# Side-chain replacements in a minibinder against a stress-response A/B barrel protein

The target is a stress-response A/B barrel domain-containing protein from Actinomycetes, and the binder is a helical miniprotein of 86 residues.

Target sequence: MMIQHTVCFTLVHPTGSDAERDFLTTAAAVLPNVPGVTGFRIARQVGSQSDLRWQFSMDFPDSATYAAYDAHPDHRGFVESRWIAEVSSFTEFDFEPYDGAAA

Starting binder sequence: SLEEILDAFERLVDRVAEDPEGIEASYEEAKEFYRRFFDQVEAEIEAGDYDARDVRRLQRRFYELMARFMALYRAHREEQRRLAQQ

The two are predicted to dock like this:
Amino acid sequence: MMIQHTVCFTLVHPTGSDAERDFLTTAAAVLPNVPGVTGFRIARQVGSQSDLRWQFSMDFPDSATYAAYDAHPDHRGFVESRWIAEVSSFTEFDFEPYDGAAA
Amino acid sequence: SLEEILDAFERLVDRVAEDPEGIEASYEEAKEFYRRFFDQVEAEIEAGDYDARDVRRLQRRFYELMARFMALYRAHREEQRRLAQQ
Repeated sequence: MMIQHTVCFTLVHPTGSDAERDFLTTAAAVLPNVPGVTGFRIARQVGSQSDLRWQFSMDFPDSATYAAYDAHPDHRGFVESRWIAEVSSFTEFDFEPYDGAAA
Repeated sequence: SLEEILDAFERLVDRVAEDPEGIEASYEEAKEFYRRFFDQVEAEIEAGDYDARDVRRLQRRFYELMARFMALYRAHREEQRRLAQQ
């Protein structure tokens, strides 16, 4: 059961600031290197449907690997030192692939 | 248990919402609740007791509580910044 984990979020930092870039750069250096993470992507919101400005997306081969990522010291360290203080709002989505349309 | 950790964290958040004095120390306590919650998740994975749906539900509750706490913390910090202006 592969899981696509997506989080959409907004930072406390001004748009285009060095602090915004530093947060994103640090996340890109840390999160993809946690065991089990594949397909790590960062995207910026270009729509007006919500105020959530940024997206991280990543893939896990199963739910146990996702849970291990959540509990991993590097992920927890990033959350504790950066995420809690710098993210003002977020929403998470966890998806499984849907193959029924290809049948 | 994860629920006991969350119940205790909710009591902290409710206390801070009522009286934000000492919120800097409460911020350190909130980070300790984060550590305790995820230490327990790791222990359940190792023991083979992990139920992914229950853990994700409880993680969502944890982050909702943390968001409430951080909103109060940011408001307090902004007020302190305002009072420090000359």

The binder meets the target with its second and third helices. On helix 2, Asp39 and Glu42 form salt bridges with target Arg76, while binder Tyr34 and Phe38 lie against that same arginine. Binder Ile45 and Tyr50 rest on target Ala67. Helix 3 reaches target Asp70, the hydrophobic Ile84, and a strand carrying Ser88 and Phe90.

All structures are computed, and each effect reflects a prediction model's interface score rather than a measurement. Each candidate is made from the running best, initially the starting design, and compared with it.

## Gln59Tyr and Arg60Lys

This candidate scores about level with the starting design and is not kept. On helix 3, Gln59 hydrogen-bonds to target Asp70, whereas tyrosine simply rests against it. Binder Arg60 only grazes target Glu92, and lysine makes no lasting contact. The new packing may offset the lost hydrogen bond, but the two replacements cannot be judged separately.

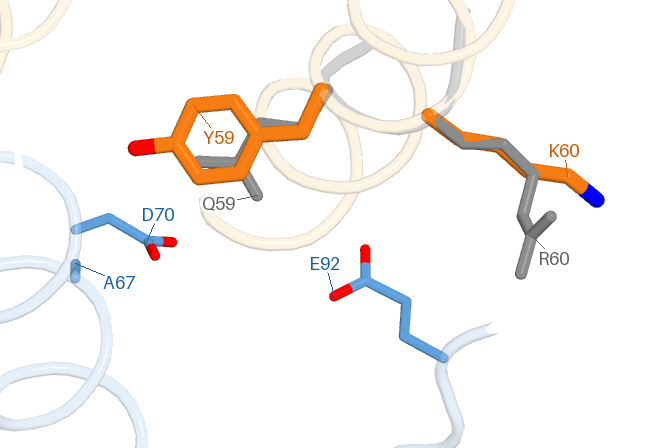
Gln59Tyr and Arg60Lys, with old side chains in gray, new ones in orange, and target Ala67, Asp70 and Glu92 in blue. Only one of the repeated predictions is pictured each time, with dashes for its possible hydrogen bonds; a bond that most other predictions lack is treated as absent in the text.

## Tyr50Met

Tyr50Met is expected to reduce affinity, so the starting design remains the running best. The tyrosine sits in the loop between helices 2 and 3 and leans on target Ala67. With methionine, the binder cannot be placed reliably. A rigid ring may cover this small target residue better than a flexible chain does.

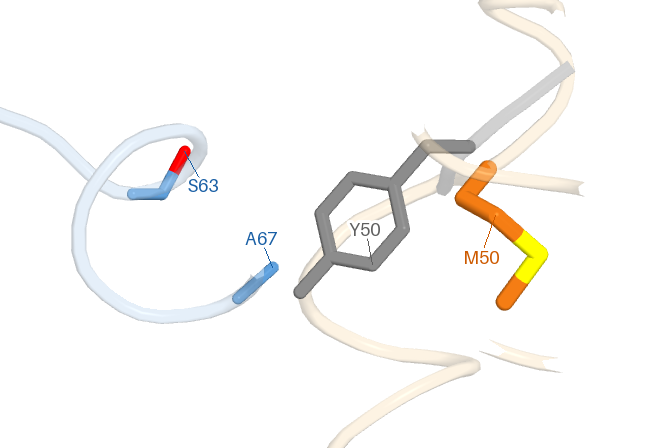
Tyr50Met, superimposed on the earlier design's pose, with target Ser63 and Ala67.

## Arg53Glu and Tyr63His

With these two helix 3 replacements, the candidate is far superior by the score. Arg53 has no regular partner, but glutamate hydrogen-bonds to target Ser63. Binder Tyr63 lies against target Phe90, whereas histidine contacts target Asp70 and hydrogen-bonds to it.

Elsewhere, binder Glu42 settles against target Ala71 and Arg76, and binder Ala52 against target Ala64, while binder Tyr50 leaves target Ala67. Pairing a carboxylate with a hydroxyl, and a histidine donor with a carboxylate, plausibly explains the gain, though neither replacement can take the credit alone. Both are carried forward.

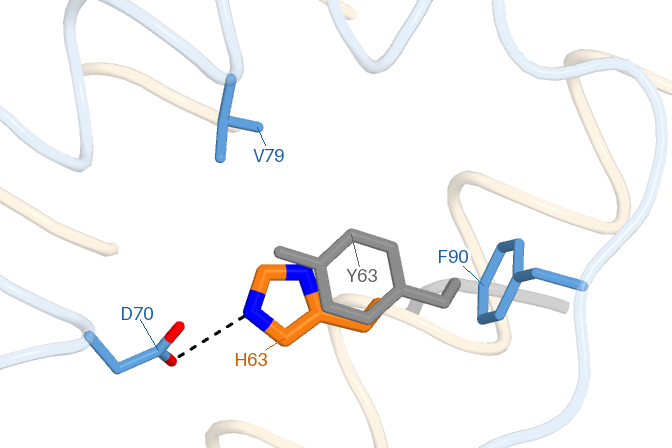
Tyr63His with target Asp70, Val79 and Phe90.

## Glu18Ala

Glu18Ala leaves predicted affinity essentially unchanged and is not adopted. The position is on helix 1, where neither glutamate nor alanine keeps any contact with the target. Trimming a side chain outside the interface often matters little, provided the fold tolerates it.

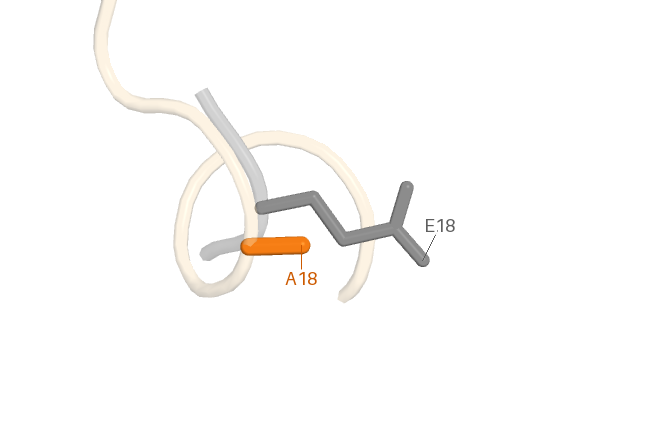
Glu18Ala, with no target residue near enough to be drawn.

## Arg35Lys and Ile45Val

This helix 2 pair scores far below the running best and is dropped. Arginine and lysine at position 35 both merely brush target Arg76. Binder Ile45 rests on target Ala67, while the shorter valine meets Ala68, and a salt bridge from binder Arg56 to target Asp70 disappears. Shortening a side chain that faces small alanines may alter how the helix sits, although the lysine could also contribute. Chemically conservative replacements can carry a large predicted cost.

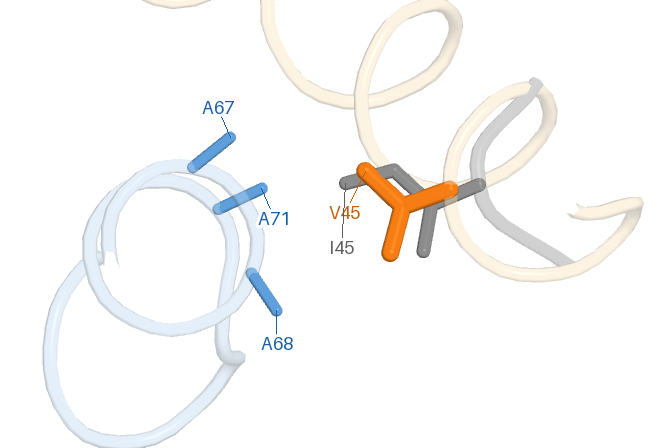
Ile45Val with target Ala67, Ala68 and Ala71.

## Phe38His

The Phe38His candidate is expected to be a weaker binder and is set aside. From the middle of helix 2, phenylalanine spans target Asp70, Ala71 and Arg76, of which histidine retains only Arg76. Binder Glu42 also loses its packing against target Ala71 and Arg76, and binder Arg56 its salt bridge to target Asp70. One reading is that histidine still takes up room while fitting the surface less well.

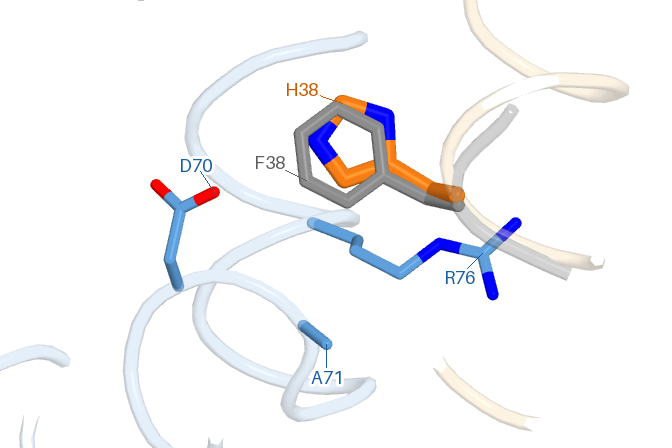
Phe38His with target Asp70, Ala71 and Arg76.

## Arg35Phe and Glu53Asp

Together, these replacements are expected to reduce affinity sharply, and neither is kept. Where Arg35 skims target Arg76, phenylalanine lies across Arg76, Val79 and Glu80. Aspartate at binder position 53, one methylene shorter than glutamate, loses the hydrogen bond to target Ser63.

The whole binder also shifts. Its Lys31 gains a salt bridge with target Glu80, but its Glu28 comes close to that same negative charge. Binder Tyr34 parts from target Glu80, and binder Phe38 from target Asp70 and Ala71. The new contacts apparently fail to repay these losses and the likely repulsion.

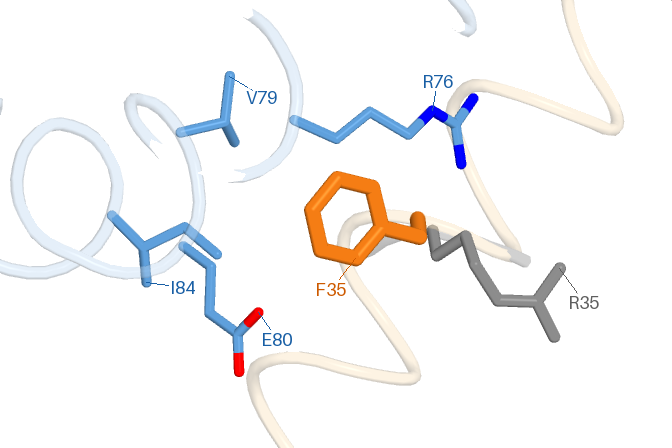
Arg35Phe, with the old binder superimposed on the new pose, beside target Arg76, Val79, Glu80 and Ile84.

## Phe38Gly

Phe38Gly scores above the running best and is carried forward. The ring's contacts with target Asp70, Ala71 and Arg76 give way to a faint touch on Arg76. Earlier along helix 2, however, Tyr27 and Lys31 now reach target Ile84, and binder Arg35 gains a backbone hydrogen bond with target Arg76.

Binder Glu42 and Arg56 lose the same contacts as they do with Phe38His, so those losses alone cannot explain the histidine result. Removing the side chain may let helix 2 settle in a way that neither ring allows, outweighing glycine's usual cost in a helix.

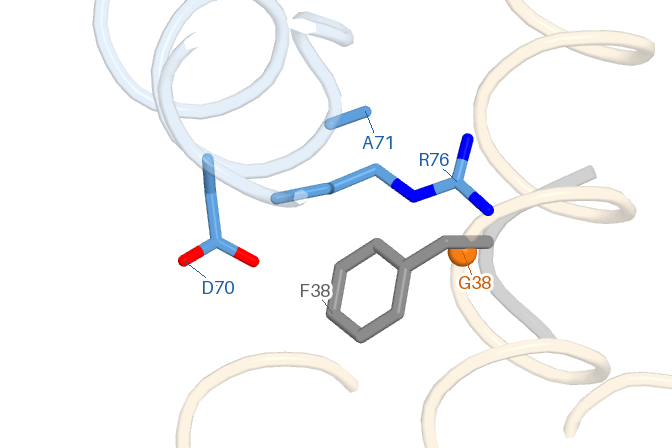
Phe38Gly with target Asp70, Ala71 and Arg76.

## Arg35Ile and Ile45Glu

By the score, this candidate is far inferior, and the running best stands. Before the change, Arg35 has its backbone hydrogen bond with target Arg76, and binder Ile45 covers target Ala67 and Ala68. Afterward, no trustworthy arrangement of the complex emerges. A carboxylate facing two methyl groups would shed water without gaining a partner, a plausible cause, but Arg35Ile may share the blame.

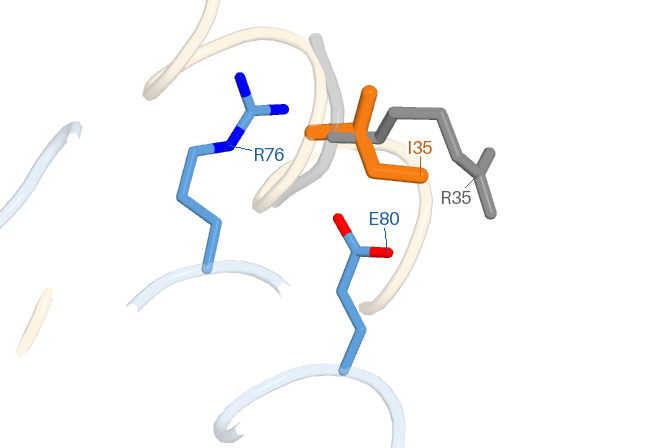
Arg35Ile with target Arg76 and Glu80.

## Lys31Tyr

Lys31Tyr is expected to give a much weaker binder and is discarded. The lysine, on helix 2, lies against target Ile84, presumably using the hydrocarbon part of its chain. A broad, rigid ring may not fit the same space, although the variant's placement is too uncertain to show a particular clash.

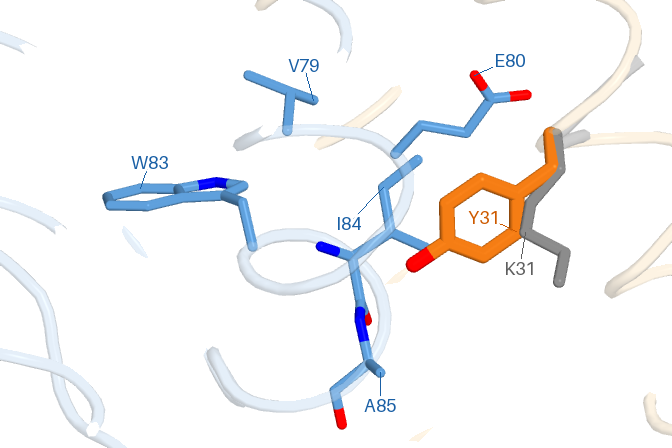
Lys31Tyr, superimposed on the earlier design's pose, with target Val79, Glu80, Trp83, Ile84 and Ala85.

## Glu42Asp

Glu42Asp scores on a par with the running best, so glutamate stays. Both acids form the salt bridge from helix 2 to target Arg76, while the side chain's packing moves from target Pro73 to Ala71. Binder Gly38 gains a backbone hydrogen bond with target Arg76, and binder Ile45 loses touch with target Ala67. With the charge pairing preserved, either length seems acceptable.

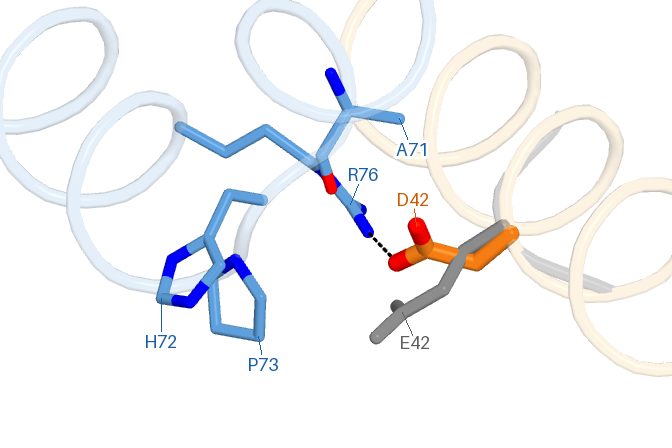
Glu42Asp with target Ala71, His72, Pro73 and Arg76.

## Tyr34Arg and Ile45His

A large drop in affinity is predicted for this helix 2 pair, which is not retained. Tyr34 spreads over target Arg76, Val79, Glu80 and Ile84, and binder Ile45 over target Ala67 and Ala68. The candidate has no dependable binding geometry. Arginine would bring positive charge near target Arg76, and histidine a polar ring to the alanines, so either could be responsible.

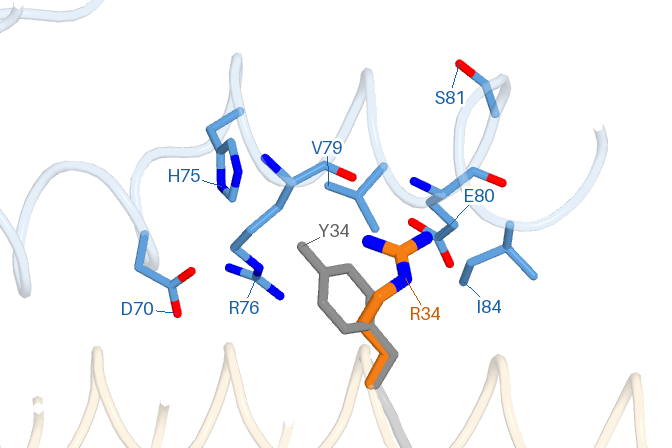
Tyr34Arg, superimposed on the earlier design's pose, with target Asp70, His75, Arg76, Val79, Glu80, Ser81 and Ile84.

## Glu42Val and Met66Arg

This candidate scores far below the running best and goes no further. Binder Glu42 touches target Pro73 and pairs with target Arg76, while Met66 on helix 3 rests on target Ile84. With both replaced, the prediction cannot position the binder with any certainty. Valine cannot form a salt bridge, and arginine brings charge to a hydrophobic spot. Both are likely liabilities, but their shares are unknown.

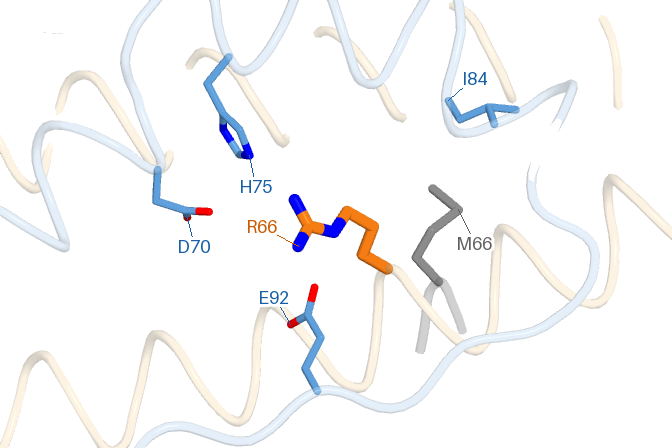
Met66Arg with target Asp70, His75, Ile84 and Glu92.

## Ala71Ser and Arg74Ala

These helix 3 replacements are expected to enhance affinity, and both join the running best. Binder position 71 only grazes target Ser88, whether as alanine or serine. Binder Arg74 contacts target Val12 and Ser88 and hydrogen-bonds to the target backbone at Ile84 and Ala85, whereas alanine keeps just the Ser88 contact.

The contacts do not explain the gain. Immobilizing and desolvating a long arginine may cost more than its hydrogen bonds return, but the serine's role is not isolated.

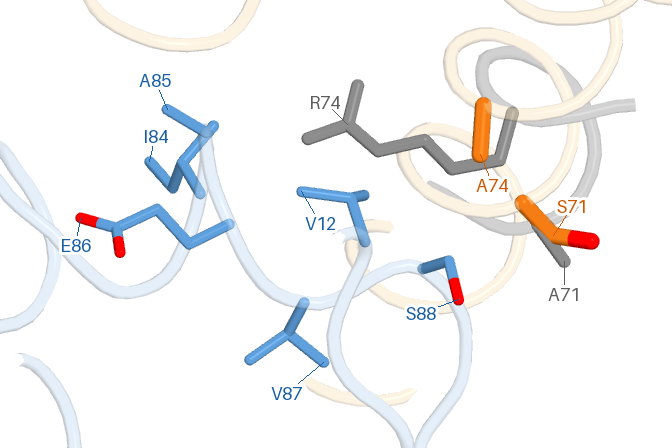
Arg74Ala and Ala71Ser with target Val12, Ile84, Ala85, Glu86, Val87 and Ser88.

## Gly22Leu and Ala67Ser

The score hardly moves with this pair, and the running best is unchanged. Binder position 22 lies in a loop and has no lasting target contact as either residue. On helix 3, Ser67 preserves alanine's packing against target Phe90 and adds a hydrogen bond to its backbone. Binder Glu42 also picks up target Pro73. The new hydrogen bond may only replace one that the hydroxyl would make with water.

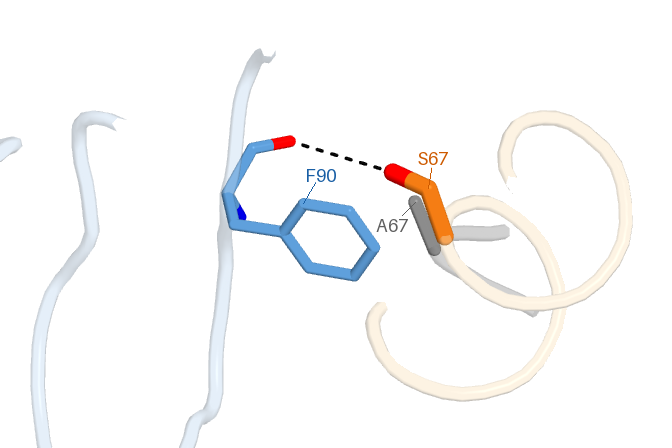
Ala67Ser with target Phe90.

## Lys31Leu and Ala67Ser

This candidate is expected to bind about as well as the running best and is not taken forward. Leucine keeps lysine's contact with target Ile84, and binder Ser67 again hydrogen-bonds to the backbone of target Phe90. Binder Arg35 gains a salt bridge with target Glu80, and binder Glu42 touches target Pro73, with no net benefit. Set beside Lys31Tyr, this suggests that position 31 needs a fitting aliphatic chain more than a charge.

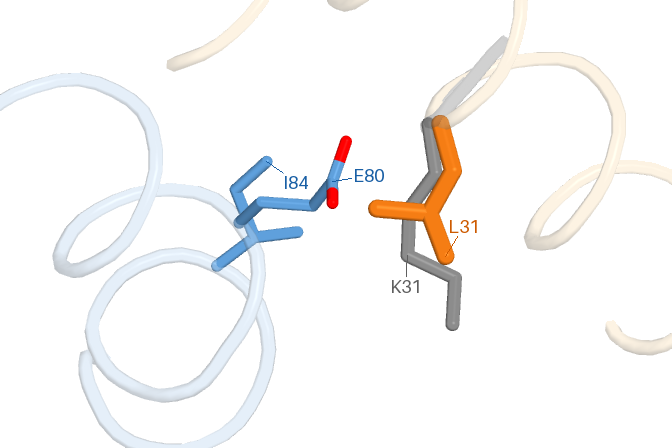
Lys31Leu with target Glu80 and Ile84.

## The resulting design

The best design overall carries Phe38Gly, Arg53Glu, Tyr63His, Ala71Ser and Arg74Ala. It scores far above the starting design, and its interface is predicted with confidence.

Final binder sequence: SLEEILDAFERLVDRVAEDPEGIEASYEEAKEFYRRFGDQVEAEIEAGDYDAEDVRRLQRRFHELMARFMSLYAAHREEQRRLAQQ

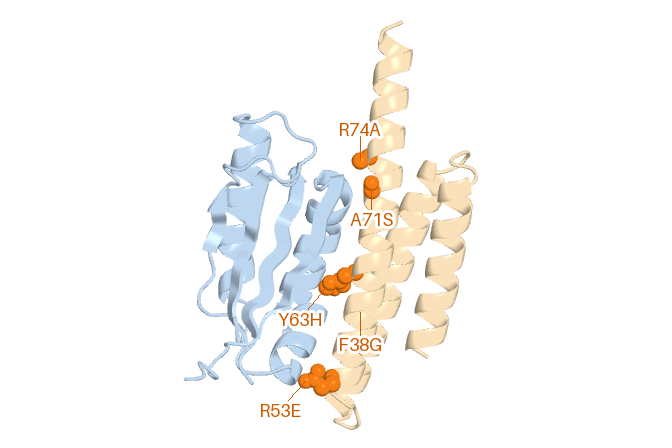
The whole final complex, with the target in pale blue, the binder in pale orange, and side chains that differ from the start as orange spheres.

## What this target wants from a binder

The predictions favor nonpolar packing around target Ile84, supplied by binder Tyr27, Lys31, Met66 and Met70, the last of which also reaches target Trp83, Val87 and Phe90. Binder position 31 accepts lysine or leucine but fares poorly with tyrosine.

Around target Arg76, the favored design has acids at binder positions 39 and 42, with either aspartate or glutamate at 42, and the broad ring of Tyr34. Glycine is preferred to phenylalanine at position 38, and phenylalanine to histidine. Farther along, binder Ile45 rests on target Ala68.

The first part of helix 3 favors polar side chains. Glu53 hydrogen-bonds to target Ser63, Gln59 to target Asp70, and His63 to target Asp70 and Glu92, while binder Arg56 pairs with target Asp94. Small residues at binder positions 67, 71 and 74 suit the target strand at Ser88 and Phe90.

The predictions argue against methionine at binder position 50. They also disfavor candidates that replace Tyr34, Arg35 or Ile45, shorten Glu53, remove the acid at 42 or put a charge at 66, although each of those warnings rests on paired replacements. Extra contacts are not in themselves a reason to expect stronger binding.